# Side-chain replacements in an antibody Fv directed at an ABM domain protein

A helical glutamate was the most distinctive residue of the target site, lying near an arginine, a tryptophan and the phenylalanines of neighbouring strands. The target was an ABM domain-containing protein from an unclassified Bradyrhizobium, and the binder was an antibody Fv. None of the binders was made or assayed, and all structures and binding effects were computed.

Target sequence: MFALFVELNTKPDTHQRVDDLLRAMVATADAEPGVVVYAVNRPAERPDTFLLYELYRTRGDWEAHLQLPVIADALAQFETLLASPPNVTFCESAYLTAIR

Starting Fv: VH: EVQLVESGAEVKKPGASVKVSCKASGYTFTDDNIHWVRQAPGQRLEWMGWINPDSGVIKYSQKFQDRVTITRDTSASTAYMELSSLRSEDTAIYYCARANFGDYDSGEYSGSDYLPYWGQGTLVTVSS VL: QSALTQPASVSGSPGQSITISCTGTSSDFGLQGLVSWFQQHPGKAPKLMLYDNSKRPSGVSSRFSGSKSGNTASLTISGLQAEDEADYYCSSLTSQLYLVFGGGTKLTVL

In silico complex, binder last:
């Protein structure tokens, strides 16, 4: 499977706008058959940070995800809403539990 | 050894279409994306689009999206680029190139397709 | 409108070092901020010289090195040789998965 970890650091006054975009992205991803996990986490005591875990069946499913209008629009807005570029680590998923 | 062999040079009239083929060998065709890049005489490289040969997902350049069609035939290990409504400014060398996504040896993946393998180029001449 | 900016030309003498710059937006450099560099001799397909900012493919001389600081990537060629005379392009996959090239830099070895 194709996996990535994403750290998003918002500007001090943009946290809610990024959160709203992320909620729409999760709802979009929930409808995609190629998305296995699409998790948004808020780290403790880091109010301007989101940590994402994304798991796709194939790289092609991730490529298709990025072309969806809601996703493309959110990524375009992140250029002005984030304090720095997203920190993205691409992974091969080596081991995971059964999805319940 | 990885090879990308493109179809031969073509001469076309304005308004016609051209379809360039790119036959891949020496690797599993569906493993890596194929990019199409052109270069007019004395000009810069211009990206036209890519295809994921496994899924069929395509990304087109905004400049070319109305005139370019990228396809593949997995049974023939071949990608195709068709450019329609040809103009004299479409005279160029058309390259296919195979992407790598990340570094195989380190097990790390990157978000940047880099292009270690290129076809020999196909000269398309558009003249009246 | 995603295009990377390079100087149109650079020159150097044999044995010297030169640096070619490549500037874009953070979105131009994609999700991990990575750039590739190509060498192109007349009549030839581009040859990959560097990827992931600084990594060399097998068979590329250690005279070619790269770095990136913020939104400026650099290709450095040390110990210039006559065969280094070529066009050089930077490239990146953008955050929207478009591939972009710089305008190219003609290197002249005097």
């Amino acid at each position: 499977m194709f996996a990535l970890f994403v750290e998003l650091n918002t500007k001090p006054d943009t946290h809610q706008r990024v959160d709203d975009l992320l909620r729409a992205m999760v709802a979009t991803a929930d409808a995609e058959p190629g998305v296995v996990v699409y998790a948004v986490n808020r780290p403790a005591e880091r109010p301007d940070t989101f940590l994402l875990y994304e798991l796709y069946r194939t790289r092609g499913d991730w490529e298709a995800h990025l072309q969806l209008p809601v996703i493309a629009d959110a990524l375009a807005q992140f250029e002005t809403l984030l304090a720095s570029p997203p920190n993205v680590t691409f992974c091969e998923s080596a081991y995971l539990t059964a999805i319940r | 050894e990885v090879q990308l062999v493109e179809s031969g040079a073509e001469v076309k009239k304005p308004g016609a279409s051209v379809k360039v083929s790119c036959k891949a060998s020496g690797y599993t065709f569906t493993d890596d994306n194929i990019h199409w890049v052109r270069q007019a005489p004395g000009q810069r490289l211009e990206w036209m689009g890519w295809i994921n040969p496994d899924s069929g997902v395509i990304k087109y350049s905004q400049k070319f999206q109305d005139r370019v069609t990228i396809t593949r035939d997995t049974s023939a290990s071949t990608a195709y680029m068709e450019l329609s409504s040809l103009r004299s400014e479409d005279t160029a060398i058309y390259y296919c190139a195979r992407a790598n996504f990340g570094d195989y040896d380190s097990g790390e993946y990157s978000g940047s397709d880099y292009l270690p393998y290129w076809g020999q180029g196909t000269l398309v001449t558009v003249s009246s | 409108q995603s295009a990377l900016t390079q100087p149109a030309s650079v020159s150097g003498s044999p044995g010297q070092s030169i640096t070619i710059s490549c500037t874009g937006t953070s979105s131009d450099f994609g999700l991990q901020g990575l750039v590739s560099w190509f060498q192109q001799h007349p009549g030839k397909a581009p040859k990959l010289m560097l990827y992931d900012n600084s990594k060399r493919p097998s068979g590329v001389s250690s005279r070619f090195s790269g770095s990136k600081s913020g939104n400026t990537a650099s290709l450095t060629i040390s110990g210039l040789q006559a065969e280094d005379e070529a066009d050089y392009y930077c490239s990146s996959l953008t955050s929207q998965l478009y591939l972009v090239f710089g305008g190219g830099t003609k290197l002249t070895v005097l």

Numbering ran sequentially along each chain, without an antibody scheme. Binder residues are marked heavy or light. Each trial was compared with the template, the best design up to that point, which changed only where stated.

## The light-chain loops and CDR-H3

Trial 1 introduced light Q32Y in CDR-L1, where the glutamine hydrogen-bonded to the backbone of target V88 and lay against target V88 and F90. The replacement appeared to impair predicted binding severely. No reliable binding mode emerged, perhaps because a rigid ring could not substitute for the amide while this loop sat against the strand.

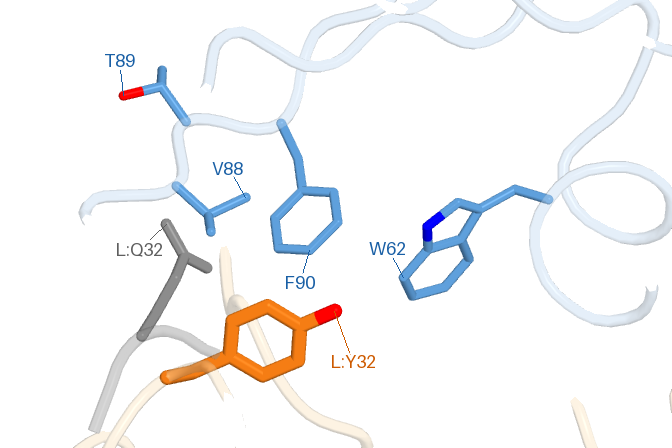
Light Q32Y near target W62, V88, T89 and F90, with the old side chain gray, the new one orange and target residues blue. In every panel, a dashed line is a polar contact in that particular model; the text goes by what most predictions agree on, which may be fewer bonds.

In trial 2, light L97K replaced a CDR-L3 leucine that touched target E63 and L66. This probably left the Fv binding much less tightly in the model. The complex could not be placed with confidence. Although lysine might have paired with the glutamate, a charge beside the target leucine was plausibly more costly.

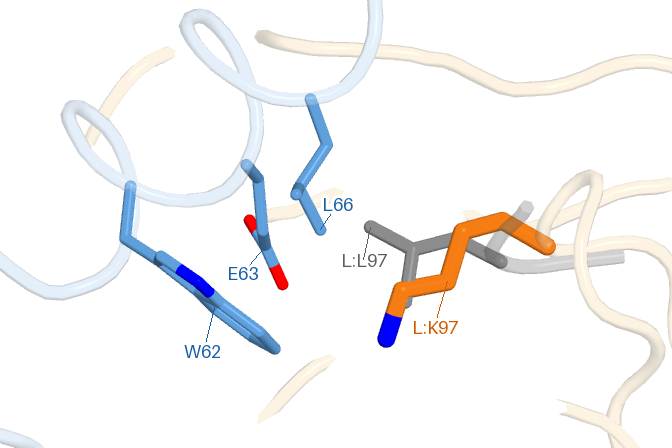
Light L97K near target W62, E63 and L66.

Trial 3 combined heavy F101Y with light S95M. The CDR-H3 phenylalanine contacted target F2, R59, W62 and F90, while the CDR-L3 serine grazed target L66 and L75. In silico, the pair looked like an upgrade, and it entered the template. Heavy Y101 retained only target R59, and light M95 brushed target L75 and P86. These sparser contacts did not explain the gain, and neither replacement could be credited alone.

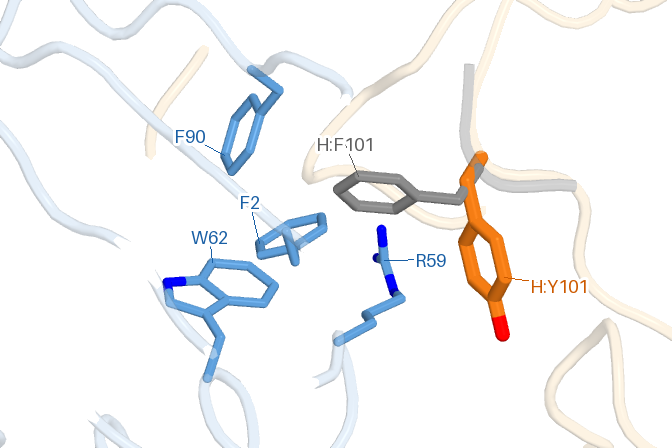
Heavy F101Y near target F2, R59, W62 and F90.

## CDR-H2 and the strand-facing tyrosine

Trial 4, heavy W50R/V57Y, changed two CDR-H2 residues that rested against target E63. The pair seemed to diminish predicted affinity sharply. No dependable complex was obtained. Losing the broad indole surface, crowding the helix with tyrosine, or both may have outweighed any attraction between arginine and glutamate.

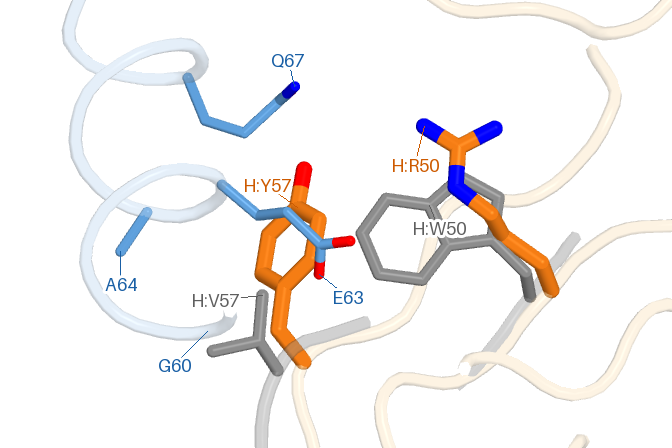
Heavy W50R/V57Y near target G60, E63, A64 and Q67.

Trial 5 paired heavy Y109F with light S26Q. The CDR-H3 tyrosine lay on target F90, C91 and E92, and the CDR-L1 serine scarcely reached target E79. According to the prediction, the variant bound about as well as the template. Heavy F109 kept only target F90, while light Q26 met target P85 and light M95 settled on target P86. Either the hydroxyl mattered little or the new contacts offset its loss.

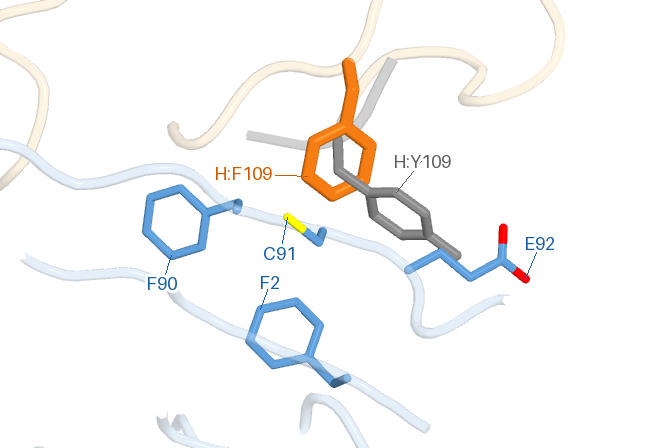
Heavy Y109F near target F2, F90, C91 and E92.

Trial 6 made heavy I58T, at a CDR-H2 residue whose backbone hydrogen-bonded to target Q67. There was reason to expect weaker binding. The backbone bond persisted, so the contacts offered no explanation. The isoleucine may have supported the shape of the loop.

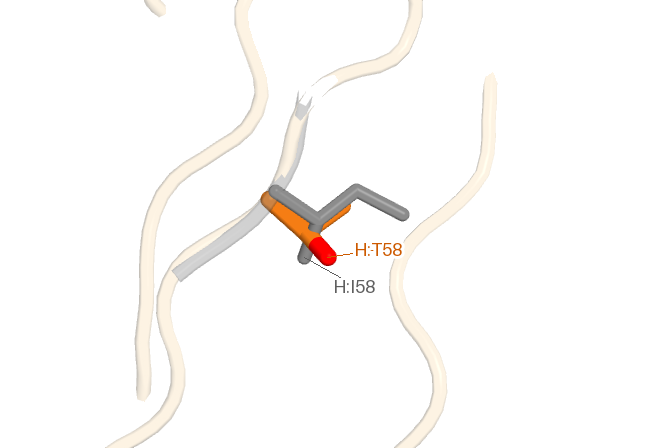
Heavy I58T, with no target residue close enough to be drawn.

Trial 7, heavy N52S/Y109F, altered the CDR-H2 asparagine that hydrogen-bonded to target E63, along with the tyrosine lying against the target F90 region. The combination appeared to impair modelled binding greatly. Its placement on the target was uncertain. Because heavy Y109F had been tolerated in trial 5, suspicion fell on the serine, possibly too short to reach the glutamate, although it was not tried alone.

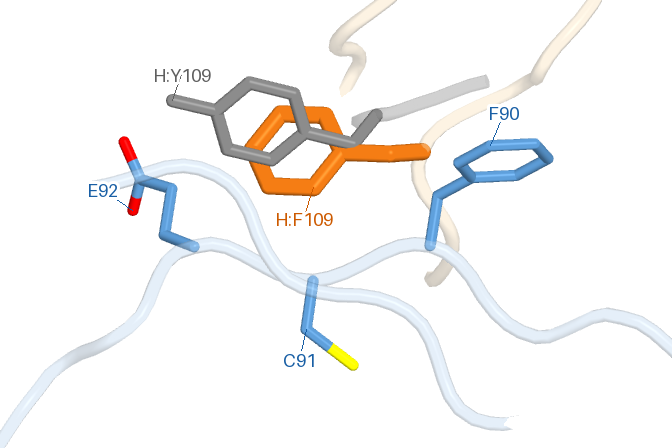
Heavy Y109F near target F90, C91 and E92.

In trial 8, heavy K59F replaced a CDR-H2 lysine that lay against target Q67. By computation, the Fv probably bound far less tightly. No credible arrangement was found. A flexible, positive side chain may have suited this polar stretch of helix, near target E63, better than a stiff ring.

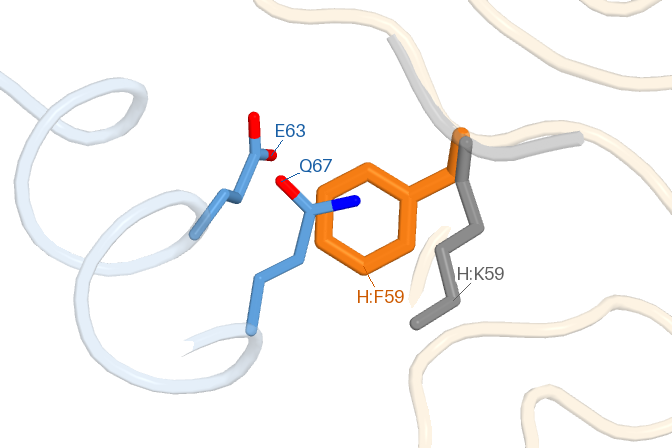
Heavy K59F near target E63 and Q67.

## CDR-H3 and CDR-L3 at the hydrophobic surface

Trial 9 introduced heavy S112F at a CDR-H3 position with no consistent target contact. Checked in silico, it looked like an improvement and was carried forward. The new ring lay against target F90, and covering that aromatic surface was the likely benefit. Light L31 gained target E79 and light M95 gained target V88, whereas light Q32 left target F90 and light L97 left target E63. Heavy D113 also came near the like-charged target E63.

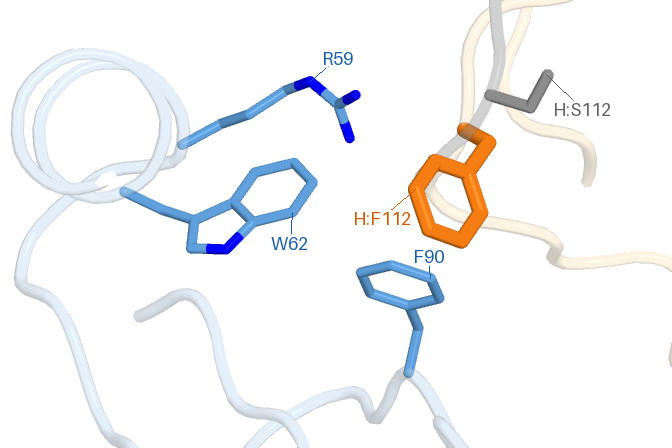
Heavy S112F near target R59, W62 and F90.

Trial 10 combined heavy Y104N with light M95W. The CDR-H3 tyrosine touched target C91 and E92 and hydrogen-bonded to the latter's backbone, while the methionine touched target L75 and V88. Predicted affinity seemed essentially intact. Heavy N104 made no lasting contact, light W95 spread over target F78, E79 and P86, and heavy D113 no longer approached target E63. Gains and losses may have cancelled.

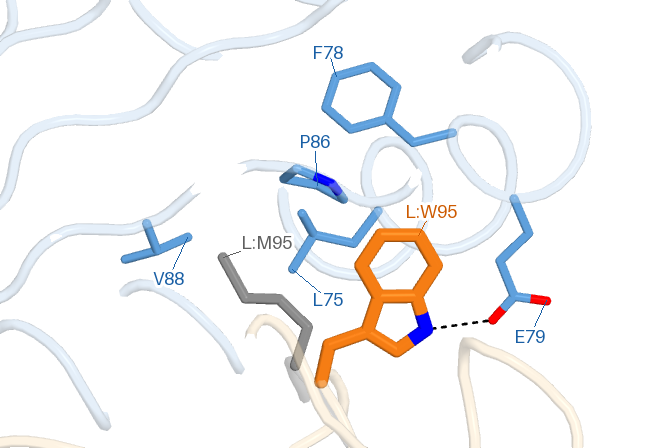
Light M95W near target L75, F78, E79, P86 and V88.

Trial 11, heavy F112M, replaced the ring resting on target F90. The variant was predicted to bind much as the template did. Methionine also reached target F90, and light Q32 returned to it. Light L31 exchanged target E79 for W62 and V88, while light M95 lost target V88. Position 112 of the heavy chain apparently needed hydrophobic bulk more than aromaticity.

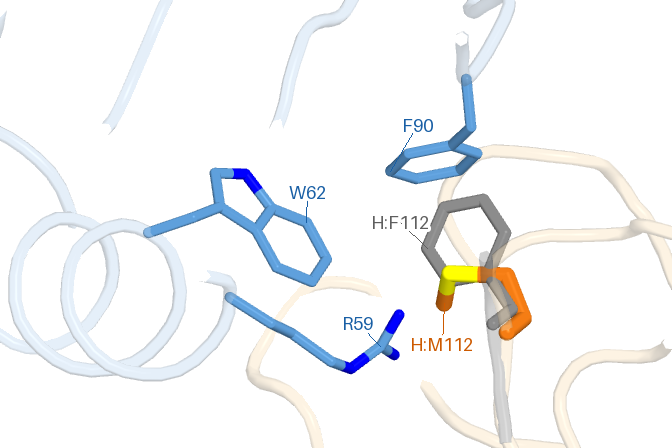
Heavy F112M near target R59, W62 and F90.

## The helix face and its flanking loops

Trial 12, heavy N52R/Y101K, changed the asparagine bonded to target E63 and the tyrosine lying against target R59. Binding was expected to be much weaker. The model gave no trustworthy complex. Lysine could have been repelled by target R59, and arginine may have been too long for the asparagine's niche. As in trial 7, the paired changes could not be separated.

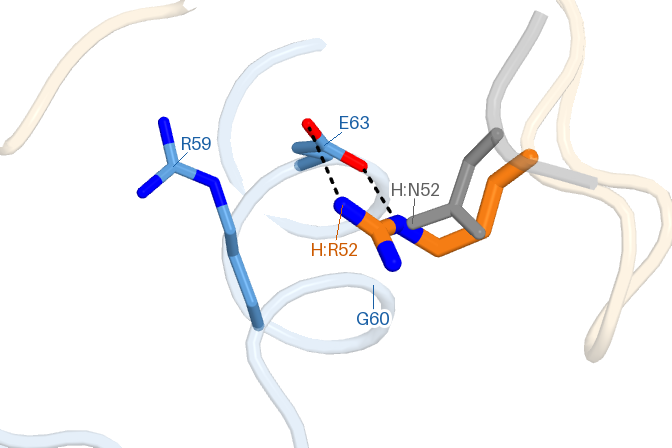
Heavy N52R near target R59, G60 and E63.

Trial 13 made heavy V57I/K59Y, where the valine touched target E63 and A64 and the lysine touched target Q67. The pair appeared to impair predicted binding markedly. Heavy I57 kept only target A64, while heavy Y59 retained target Q67 and hydrogen-bonded to the backbone of target E63. Light-chain contacts shifted as well. The added bond evidently did not compensate, consistent with trial 8 in suggesting that a ring was a poor substitute for this lysine.

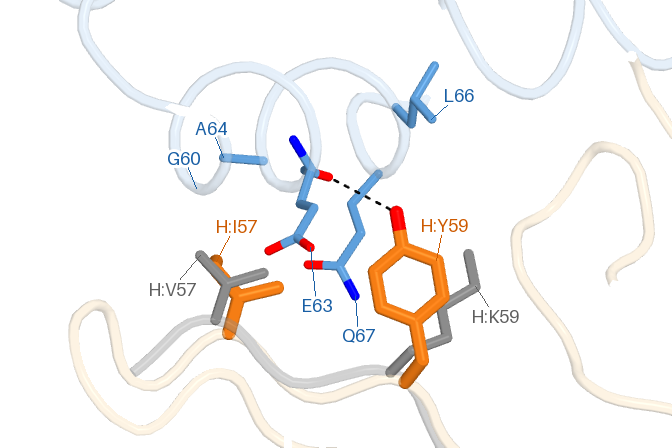
Heavy V57I/K59Y near target G60, E63, A64, L66 and Q67.

Trial 14, light S27L/L31F, altered a CDR-L1 serine that skimmed target E79 and a leucine that contacted target F78, E79 and P86. The modelled Fv probably bound about as tightly as before. Light L27 met target A76 and E79, and light F31 lay among target W62, L66, L75, V88 and F90. The broader contact brought no clear gain, perhaps because the loop had traded one hydrophobic patch for another.

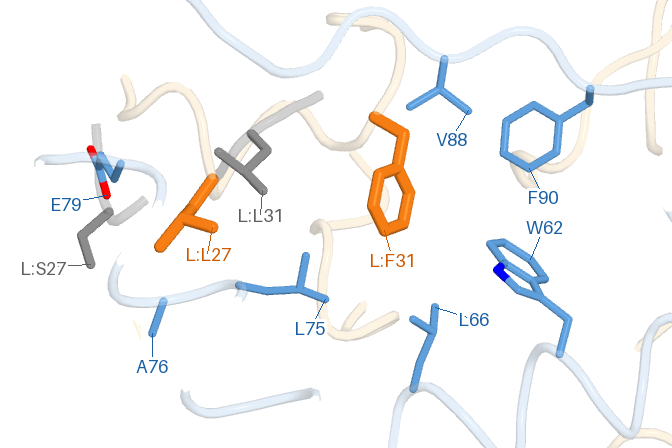
Light S27L/L31F near target W62, L66, L75, A76, E79, V88 and F90, with the old binder laid onto the new pose.

Trial 15 combined heavy S110N with light Q32Y. The CDR-H3 serine made marginal contact with target F90, and the glutamine by then only brushed target P86, N87 and V88. In silico, this looked like an upgrade, and it became the template. Heavy N110 remained marginal, while light Y32 lay on target E79, P85 and P86. Heavy V57 gained target G60, heavy F112 gained target W62, and heavy D113 left the vicinity of target E63.

Prolines pack well against aromatic rings, and unlike in trial 1, the glutamine had no backbone bond to give up. The changed setting may explain the contrast, although a contribution from heavy S110N could not be excluded.

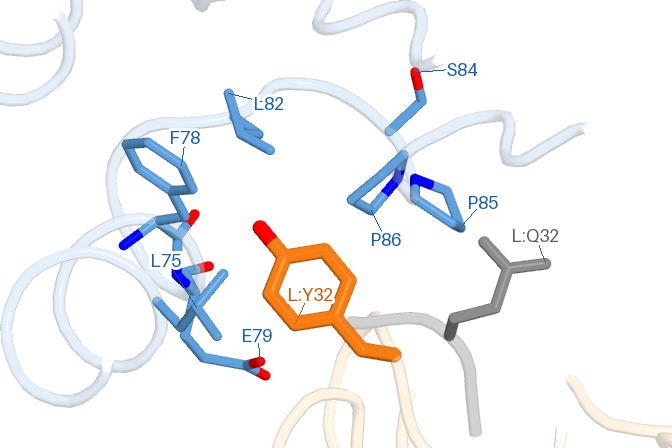
Light Q32Y near target L75, F78, E79, L82, S84, P85 and P86.

Trial 16, heavy V57F/Y104W, enlarged the valine touching target G60, E63 and A64 and the tyrosine touching target E92. Computed affinity seemed to diminish. Heavy F57 contacted target A64 and Q67, and heavy W104 covered target F90, C91 and E92. Target Q67 lost its bond to the heavy I58 backbone but gained bonds to heavy K59 and the light Q96 backbone, and heavy D113 again neared target E63. The phenylalanine may have disturbed the close fit of CDR-H2, though it was not isolated.

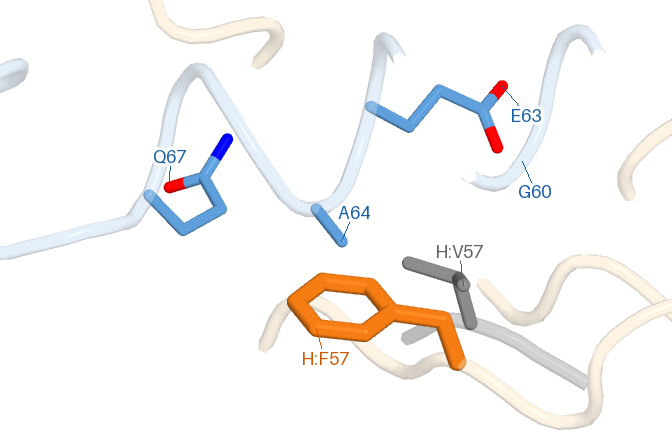
Heavy V57F near target G60, E63, A64 and Q67.

Trial 17 made heavy N110Y/G111D in CDR-H3. The asparagine grazed target F90, and the glycine backbone hydrogen-bonded to target R59. According to the prediction, the variant bound far worse than the template. The Fv shifted, with heavy Y110 against target F90 and heavy D111 making no stable contact. Target R59 bonded instead to heavy N33 and the heavy D31 backbone, while heavy Y104, Y109 and F112 each lost a contact. The loop may have needed glycine's backbone freedom or lacked room for tyrosine.

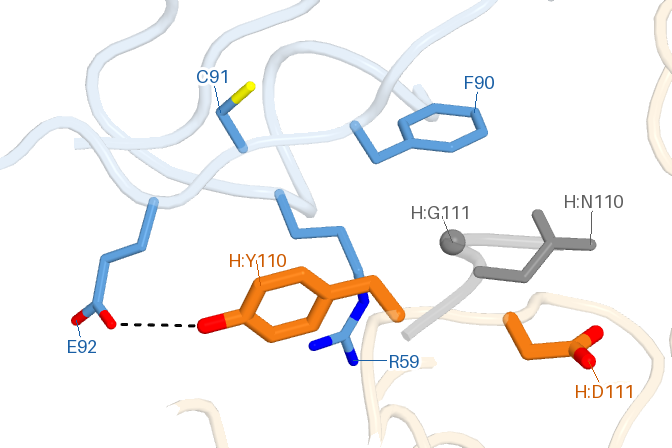
Heavy N110Y/G111D near target R59, F90, C91 and E92.

## The interface as a whole

The best design came from trial 15 and carried heavy F101Y/S110N/S112F and light Q32Y/S95M. It was predicted to bind far better than the starting Fv, with moderate confidence in its interface.

Final Fv: VH: EVQLVESGAEVKKPGASVKVSCKASGYTFTDDNIHWVRQAPGQRLEWMGWINPDSGVIKYSQKFQDRVTITRDTSASTAYMELSSLRSEDTAIYYCARANYGDYDSGEYNGFDYLPYWGQGTLVTVSS VL: QSALTQPASVSGSPGQSITISCTGTSSDFGLYGLVSWFQQHPGKAPKLMLYDNSKRPSGVSSRFSGSKSGNTASLTISGLQAEDEADYYCSSLTMQLYLVFGGGTKLTVL

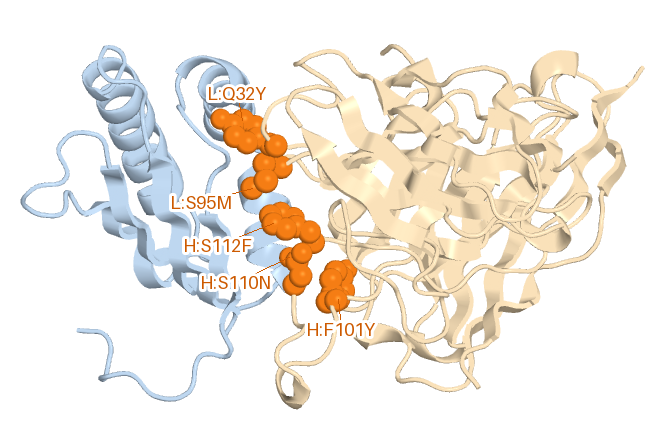
The final complex, with the target pale blue, the binder pale orange and side chains that differ from the start as orange spheres.

The predictions favored surrounding target E63 with neutral hydrogen-bond donors at heavy N33 and N52, backed by heavy W50 and a compact heavy V57. They favored heavy I58 and K59 beside target Q67, and heavy Y101, the heavy G111 backbone and a salt bridge from heavy D113 at target R59.

Target F90 was best served by a large hydrophobic residue, phenylalanine or methionine, at heavy 112, with an aromatic ring at heavy 109. Light L97 suited target W62 and L66. Tyrosine at light 32 suited target P85 and P86, but only in the later setting.

The predictions disfavored lysine at light 97, threonine at heavy 58 and rings at heavy 59. Variants that enlarged heavy V57 or replaced heavy W50, N52 or G111 also fared poorly, although each carried a second change. Neither additional contacts nor a nominally complementary charge reliably improved predicted binding.